The target was a DUF6673 domain-containing protein: MIINGVELEDLDIYDVEVAEKYEKVIENINKNQKFEGLKDSVVIRKLCEEIFNVFNELFGEGTDRKVFGDRVNLKICLEAFASLTDQINSQKEELENIVSKYSPNRAQRRAKK

The starting binder was a nanobody, numbered sequentially along its chain: EVQLVESGGGVVQPGGSLRLSCAASGFTISDYYMSWVRQAPGKGPEWVSWIIGSEGSTFYADSVKGRFTISRDNSKNTLYLQMNSLRPEDTALYYCATDILALLAFGSSSQGTLVTVSS

Folding the sequences together gives this model.
Amino acid sequence: MIINGVELEDLDIYDVEVAEKYEKVIENINKNQKFEGLKDSVVIRKLCEEIFNVFNELFGEGTDRKVFGDRVNLKICLEAFASLTDQINSQKEELENIVSKYSPNRAQRRAKK
Amino acid sequence: EVQLVESGGGVVQPGGSLRLSCAASGFTISDYYMSWVRQAPGKGPEWVSWIIGSEGSTFYADSVKGRFTISRDNSKNTLYLQMNSLRPEDTALYYCATDILALLAFGSSSQGTLVTVSS
Repeated sequence: MIINGVELEDLDIYDVEVAEKYEKVIENINKNQKFEGLKDSVVIRKLCEEIFNVFNELFGEGTDRKVFGDRVNLKICLEAFASLTDQINSQKEELENIVSKYSPNRAQRRAKK
Repeated sequence: EVQLVESGGGVVQPGGSLRLSCAASGFTISDYYMSWVRQAPGKGPEWVSWIIGSEGSTFYADSVKGRFTISRDNSKNTLYLQMNSLRPEDTALYYCATDILALLAFGSSSQGTLVTVSS
């Protein structure tokens, strides 16, 4: 998959280990999202670091450096994350469309008298 | 305990305007970064706008920049999205969120508020 112009290995979300890892990594992001009294620059850095960790957990250590370089830029990080989730969600939609159109298993079960 | 309730959606013609509201309870919105996300029929969630921190820096997706304005009223604990120059492609269910990353990844469990732009 291409993220921020960088080619990363595809995630096969129908492999149960891959899907479970993806879900666990995303679910762990929001542990420290309260930012009372913090300057916006500190909030920006914290959010970017959460996204860096997502890429490193999913694709391996050093992936954040490959995708983002030395930049800590919230728009770049959010767009990269949205591109990741869009590509995962598109894979889910494609398979759901294939399953809904593939009626032989359903037709065979219903036709079995 | 913690709730976000979206409202203000409706049916408008292209070029029209709407103001969405997101009433928060159980927490103080100024302590969190807050965002608007939309989901069009047959598509995944799309990030729209974001307001962060105590200084209130704002960010917008390129598709809405210059047309939409995010704001908050801390005295009412309410987030707003002013939508101007609406287009048919803005038709979607709109959600507010404190956890934009989880929302983008998994979608929302809230009802949202429906915006329909049609001639």

All structures and outcomes here were computed rather than measured, and experiments might disagree.

The first candidate carried the binder mutations D31H and L101K and ranked about level with the starting design, which remained the incumbent. H31 kept the backbone hydrogen bond to target F35, a bond that needs no particular side chain. K101 gave up leucine's contacts with target I51 and F81 and hydrogen-bonded to the backbone of target E27, near the like-charged K31. Binder I100 picked up the F81 contact, which may have cushioned the loss.

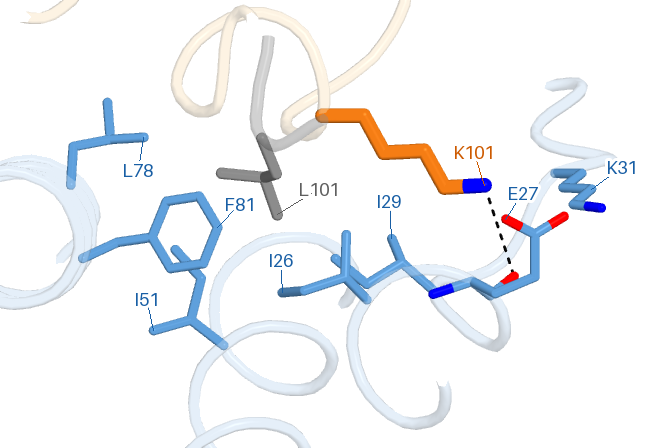
L101K is shown near target E27, I29, K31 and F81, with the old side chain gray, the new one orange and target residues blue. Only one of the repeated predictions is pictured each time, with dashes for its possible hydrogen bonds; the text follows the consensus of the predictions, so the two can differ.

G53L with L101I came out behind in the prediction. I101 retained leucine's partners and added target L47 and E50, while L53 found no lasting partner. Binder Y33 lost its hydrogen bond to target Q33. Replacing the flexible glycine may have strained its loop, though neither mutation was tested alone.

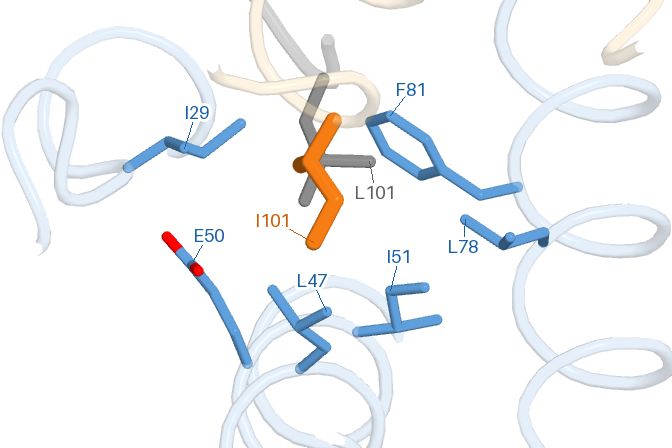
L101I is shown among target I29, L47, E50, I51 and F81.

The candidate with Y33T and L104I ranked worse. Tyrosine had hydrogen-bonded to target Q33 and rested against F35 and L47, whereas the shorter threonine reached only F35. I104 added target T85 but lost the backbone hydrogen bond to target N89. Either loss could have outweighed the polar contacts gained elsewhere.

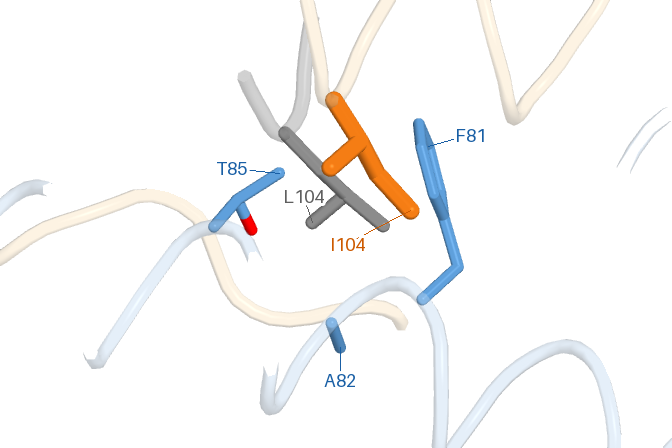
L104I is shown beside target F81, A82 and T85.

With W50K and A105V, computed binding went down sharply. The nanobody could no longer be placed reliably on the target. W50 had lain against target L47, L74 and L78, and A105 against target I26. A charged lysine would be a poor substitute for a broad aromatic ring among leucines, although the bulkier valine may also have mattered.

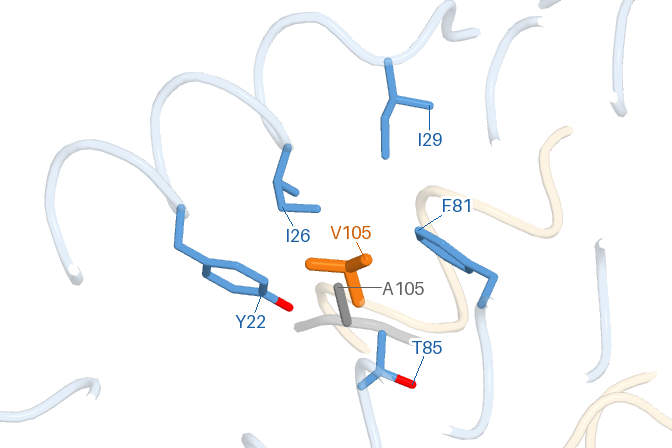
A105V is shown near target Y22, I26, I29 and F81.

I52V and D99L together ranked far worse, again leaving the binding geometry uncertain. I52 had fitted against target D40, V43 and I44, and D99 against the polar target residues N30 and Q33. Valine may have underfilled the first site, or leucine may have been too nonpolar for the second.

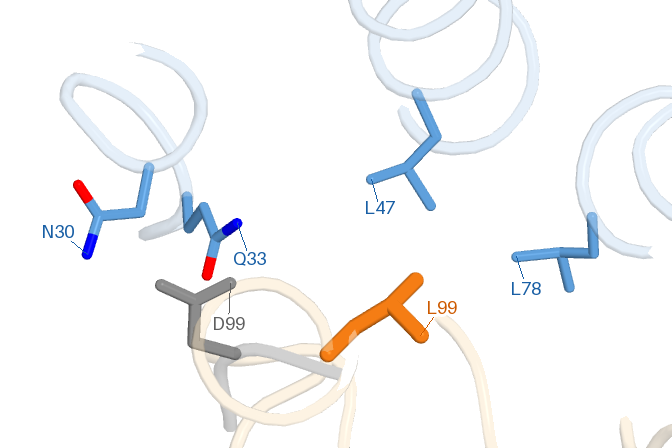
D99L, laid onto the earlier design's pose, is shown with target N30, Q33, L47 and L78.

Y32V with Y33F left computed binding essentially unchanged, and the incumbent stayed. V32 lost contact with target K34. F33, lacking the hydroxyl, gave up target Q33 but kept F35 and L47 and added V43. This suggested that the hydrogen bond from position 33 was dispensable while the ring remained.

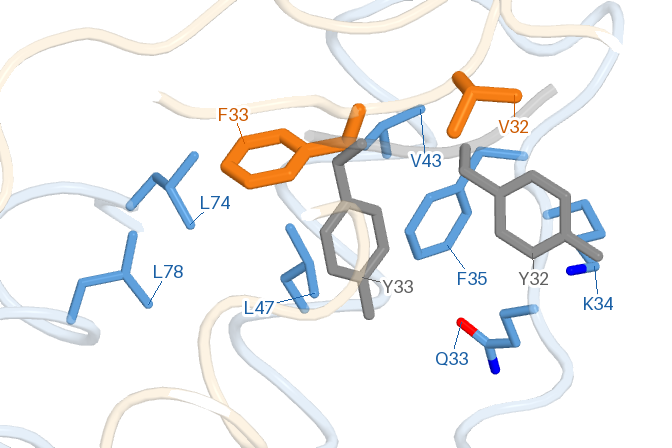
Y32V and Y33F are shown with target Q33, K34, F35, V43 and L47.

The candidate combining Y33F and I100L was expected to be a stronger binder and became the incumbent. I100 had held no consistent contact, but L100 reached target I29, E50, I51 and F81, taking over the latter two from binder L101. F33 sat against target F35, L47 and L78. Leucine branches farther from the backbone than isoleucine and perhaps fitted this largely hydrophobic patch better, though its contribution was not isolated.

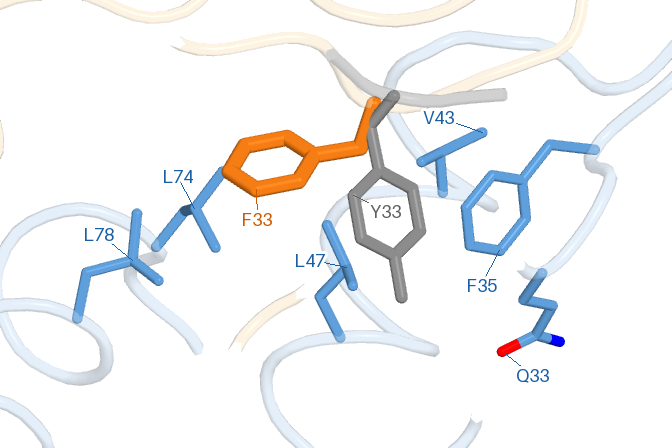
Y33F is shown among target Q33, F35, L47 and L78.

On this background, Y32F and G53Y came out far behind in the prediction. No trustworthy arrangement of the complex emerged. Y32 had lain along target N32, Q33 and K34, while G53 had only grazed target D40. As with G53L, a large side chain may have disrupted a loop that relied on glycine.

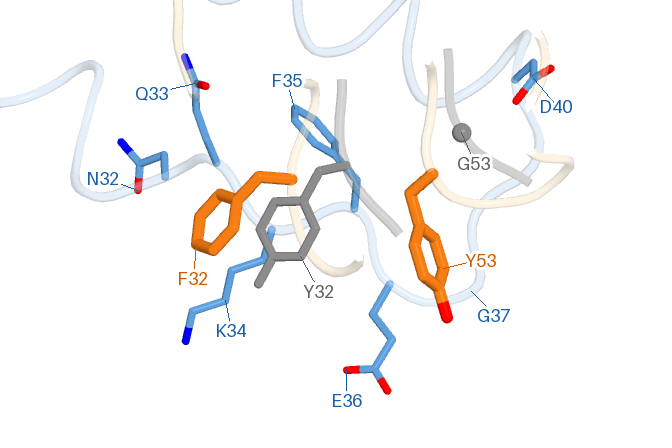
Y32F and G53Y are shown with target N32 through G37 and D40.

With F59H and T98S, the modelled interface improved, and both mutations were carried forward. F59 had only brushed target I44, H59 had no regular partner, and S98 kept threonine's hydrogen bond to target N32. These contacts did not explain the gain. It may have been indirect, since binder W47 gained a hydrogen bond to the backbone of target L78 and binder L100 reached target L47.

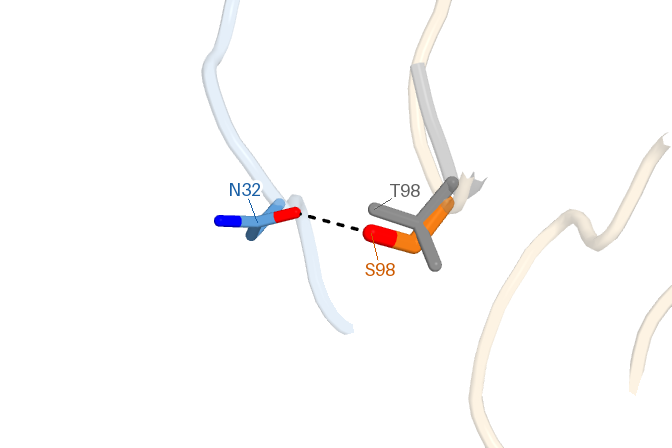
T98S is shown beside target N32.

D31V paired with G56Y ranked far worse than the new incumbent. V31 preserved the backbone bond to target F35 but lost target K34, whose positive charge suited aspartate. Y56 made no stable contact, and neighbouring binder S57 lost its backbone hydrogen bond to target D40. Removing the glycine may have distorted the loop that held D40.

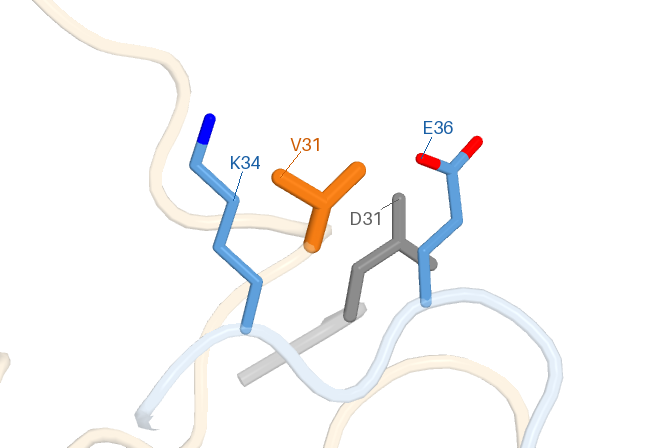
D31V is shown with target K34 and E36.

L103P and F106P came out ahead in the prediction, giving a new incumbent. P103 kept target F81 and A82, while target T85 passed to binder L104. Position 106 had no persistent contact before or after. Farther away, binder S54 gained a hydrogen bond to the backbone of target G37, and the backbone of binder E55 bonded to target D40. Proline restricts backbone motion, so the pair may have steadied a favorable loop shape.

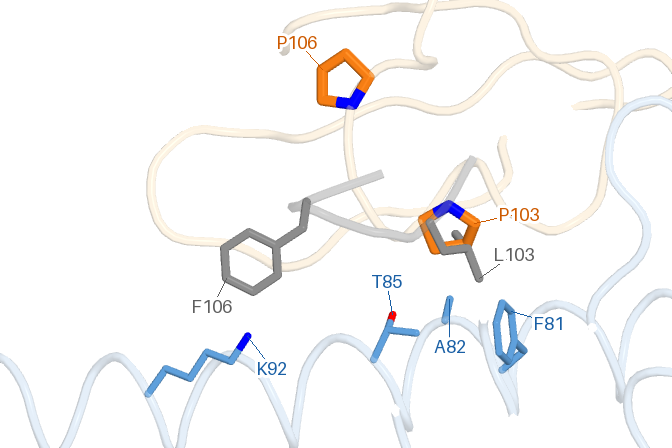
L103P and F106P are shown with target F81, A82, T85 and K92.

Under I52E and D99E, the modelled interface deteriorated greatly. E52 lost isoleucine's hydrophobic contacts with target V43 and I44 and put a negative charge beside target D40. E99 touched target Q33 in place of K31 and lost aspartate's hydrogen bond to the backbone of target N32. The nanobody shifted on the target, plausibly through both repulsion and lost anchoring.

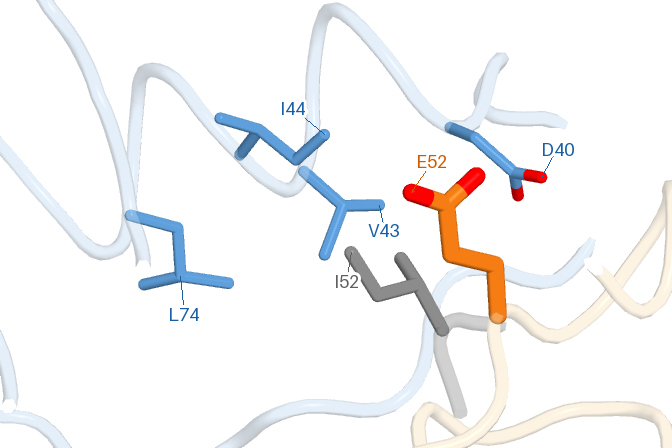
I52E is shown near target D40, V43 and I44.

The candidate bearing S54N and E55L was expected to be a weaker binder. N54 lost serine's hydrogen bond to target G37. E55 had touched target K39 and hydrogen-bonded with D40 despite their like charges, whereas L55 engaged neither. This polar edge seemed to suit the original pair better.

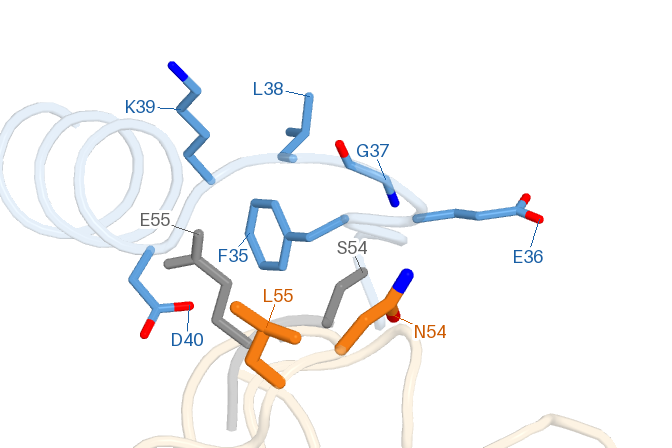
S54N and E55L are shown along target F35 through D40.

I52A with S54D sent computed binding down steeply. Alanine no longer reached target V43 and I44, and D54 traded the bond to target G37 for a position near the like-charged D40. The nanobody shifted, and binder D31 lost its backbone bond to target F35. As in the I52E candidate, lost packing and added negative charge came together, so their effects could not be separated.

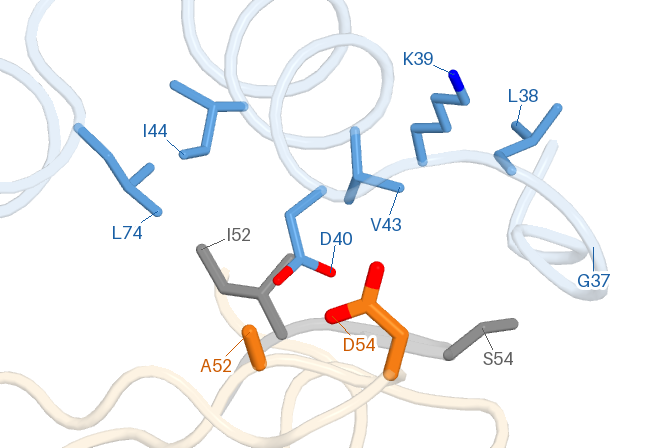
I52A and S54D are shown with target G37, D40, V43 and I44.

G53R and S57H ranked far worse, with no dependable placement of the nanobody. S57 had hydrogen-bonded to target D40 through both backbone and side chain, a geometry histidine might not reproduce. Arginine offered a charge complementary to D40, but may have crowded the loop at a position where glycine had fitted.

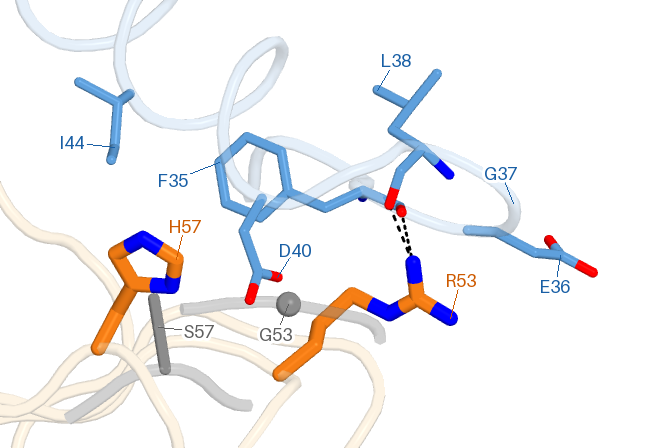
G53R and S57H are shown near target E36, G37, D40 and I44.

H59F and S98T, which restored the starting residues, came out behind in the prediction. F59 again skimmed target I44, and T98 kept the bond to target N32, but binder S54 lost its bond to target G37. The reversal supported H59 and S98 as a pair, without showing which mattered or clearly why.

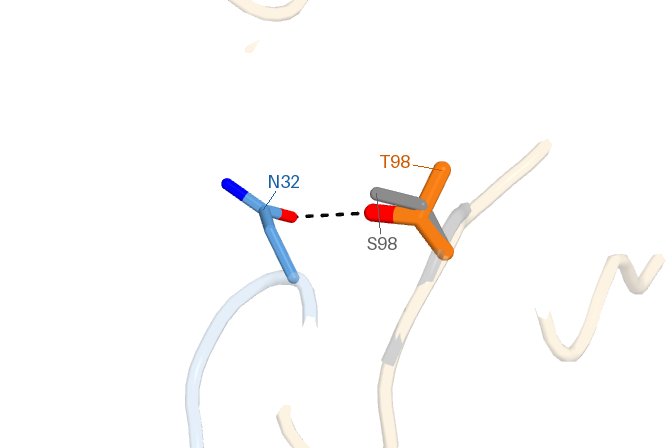
S98T is shown next to target N32.

The best design carried Y33F, F59H, T98S, I100L, L103P and F106P. It ranked far better than the start, with a confidently predicted interface and this sequence: EVQLVESGGGVVQPGGSLRLSCAASGFTISDYFMSWVRQAPGKGPEWVSWIIGSEGSTHYADSVKGRFTISRDNSKNTLYLQMNSLRPEDTALYYCASDLLAPLAPGSSSQGTLVTVSS

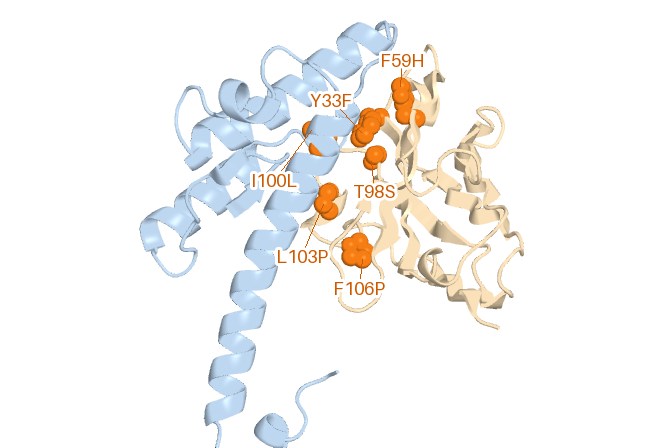
The final complex is shown with the target pale blue, the binder pale orange and side chains that differ from the start as orange spheres.

Overall, the predictions favored a binder that covered the target's helices with hydrophobic side chains: aromatic F33, W47 and W50 around target L78, isoleucine at 52 against target V43 and I44, and leucine at 100 against target L47 and I51. Binder L101, P103 and L104 extended this surface toward target I29, F81 and T85. Around it they favored hydrogen bonding, from binder S54, E55 and S57 to target G37 and D40, from binder S98 and D99 to target N32, and from the backbone of binder D31 to target F35. H59 with S98, and P103 with P106, were favored as pairs.

The changes to avoid, each inferred from paired mutations, were bulky replacements for binder G53 and G56, loss of the ring at 33 or 50, a smaller side chain at 52, and added negative charge beside target D40.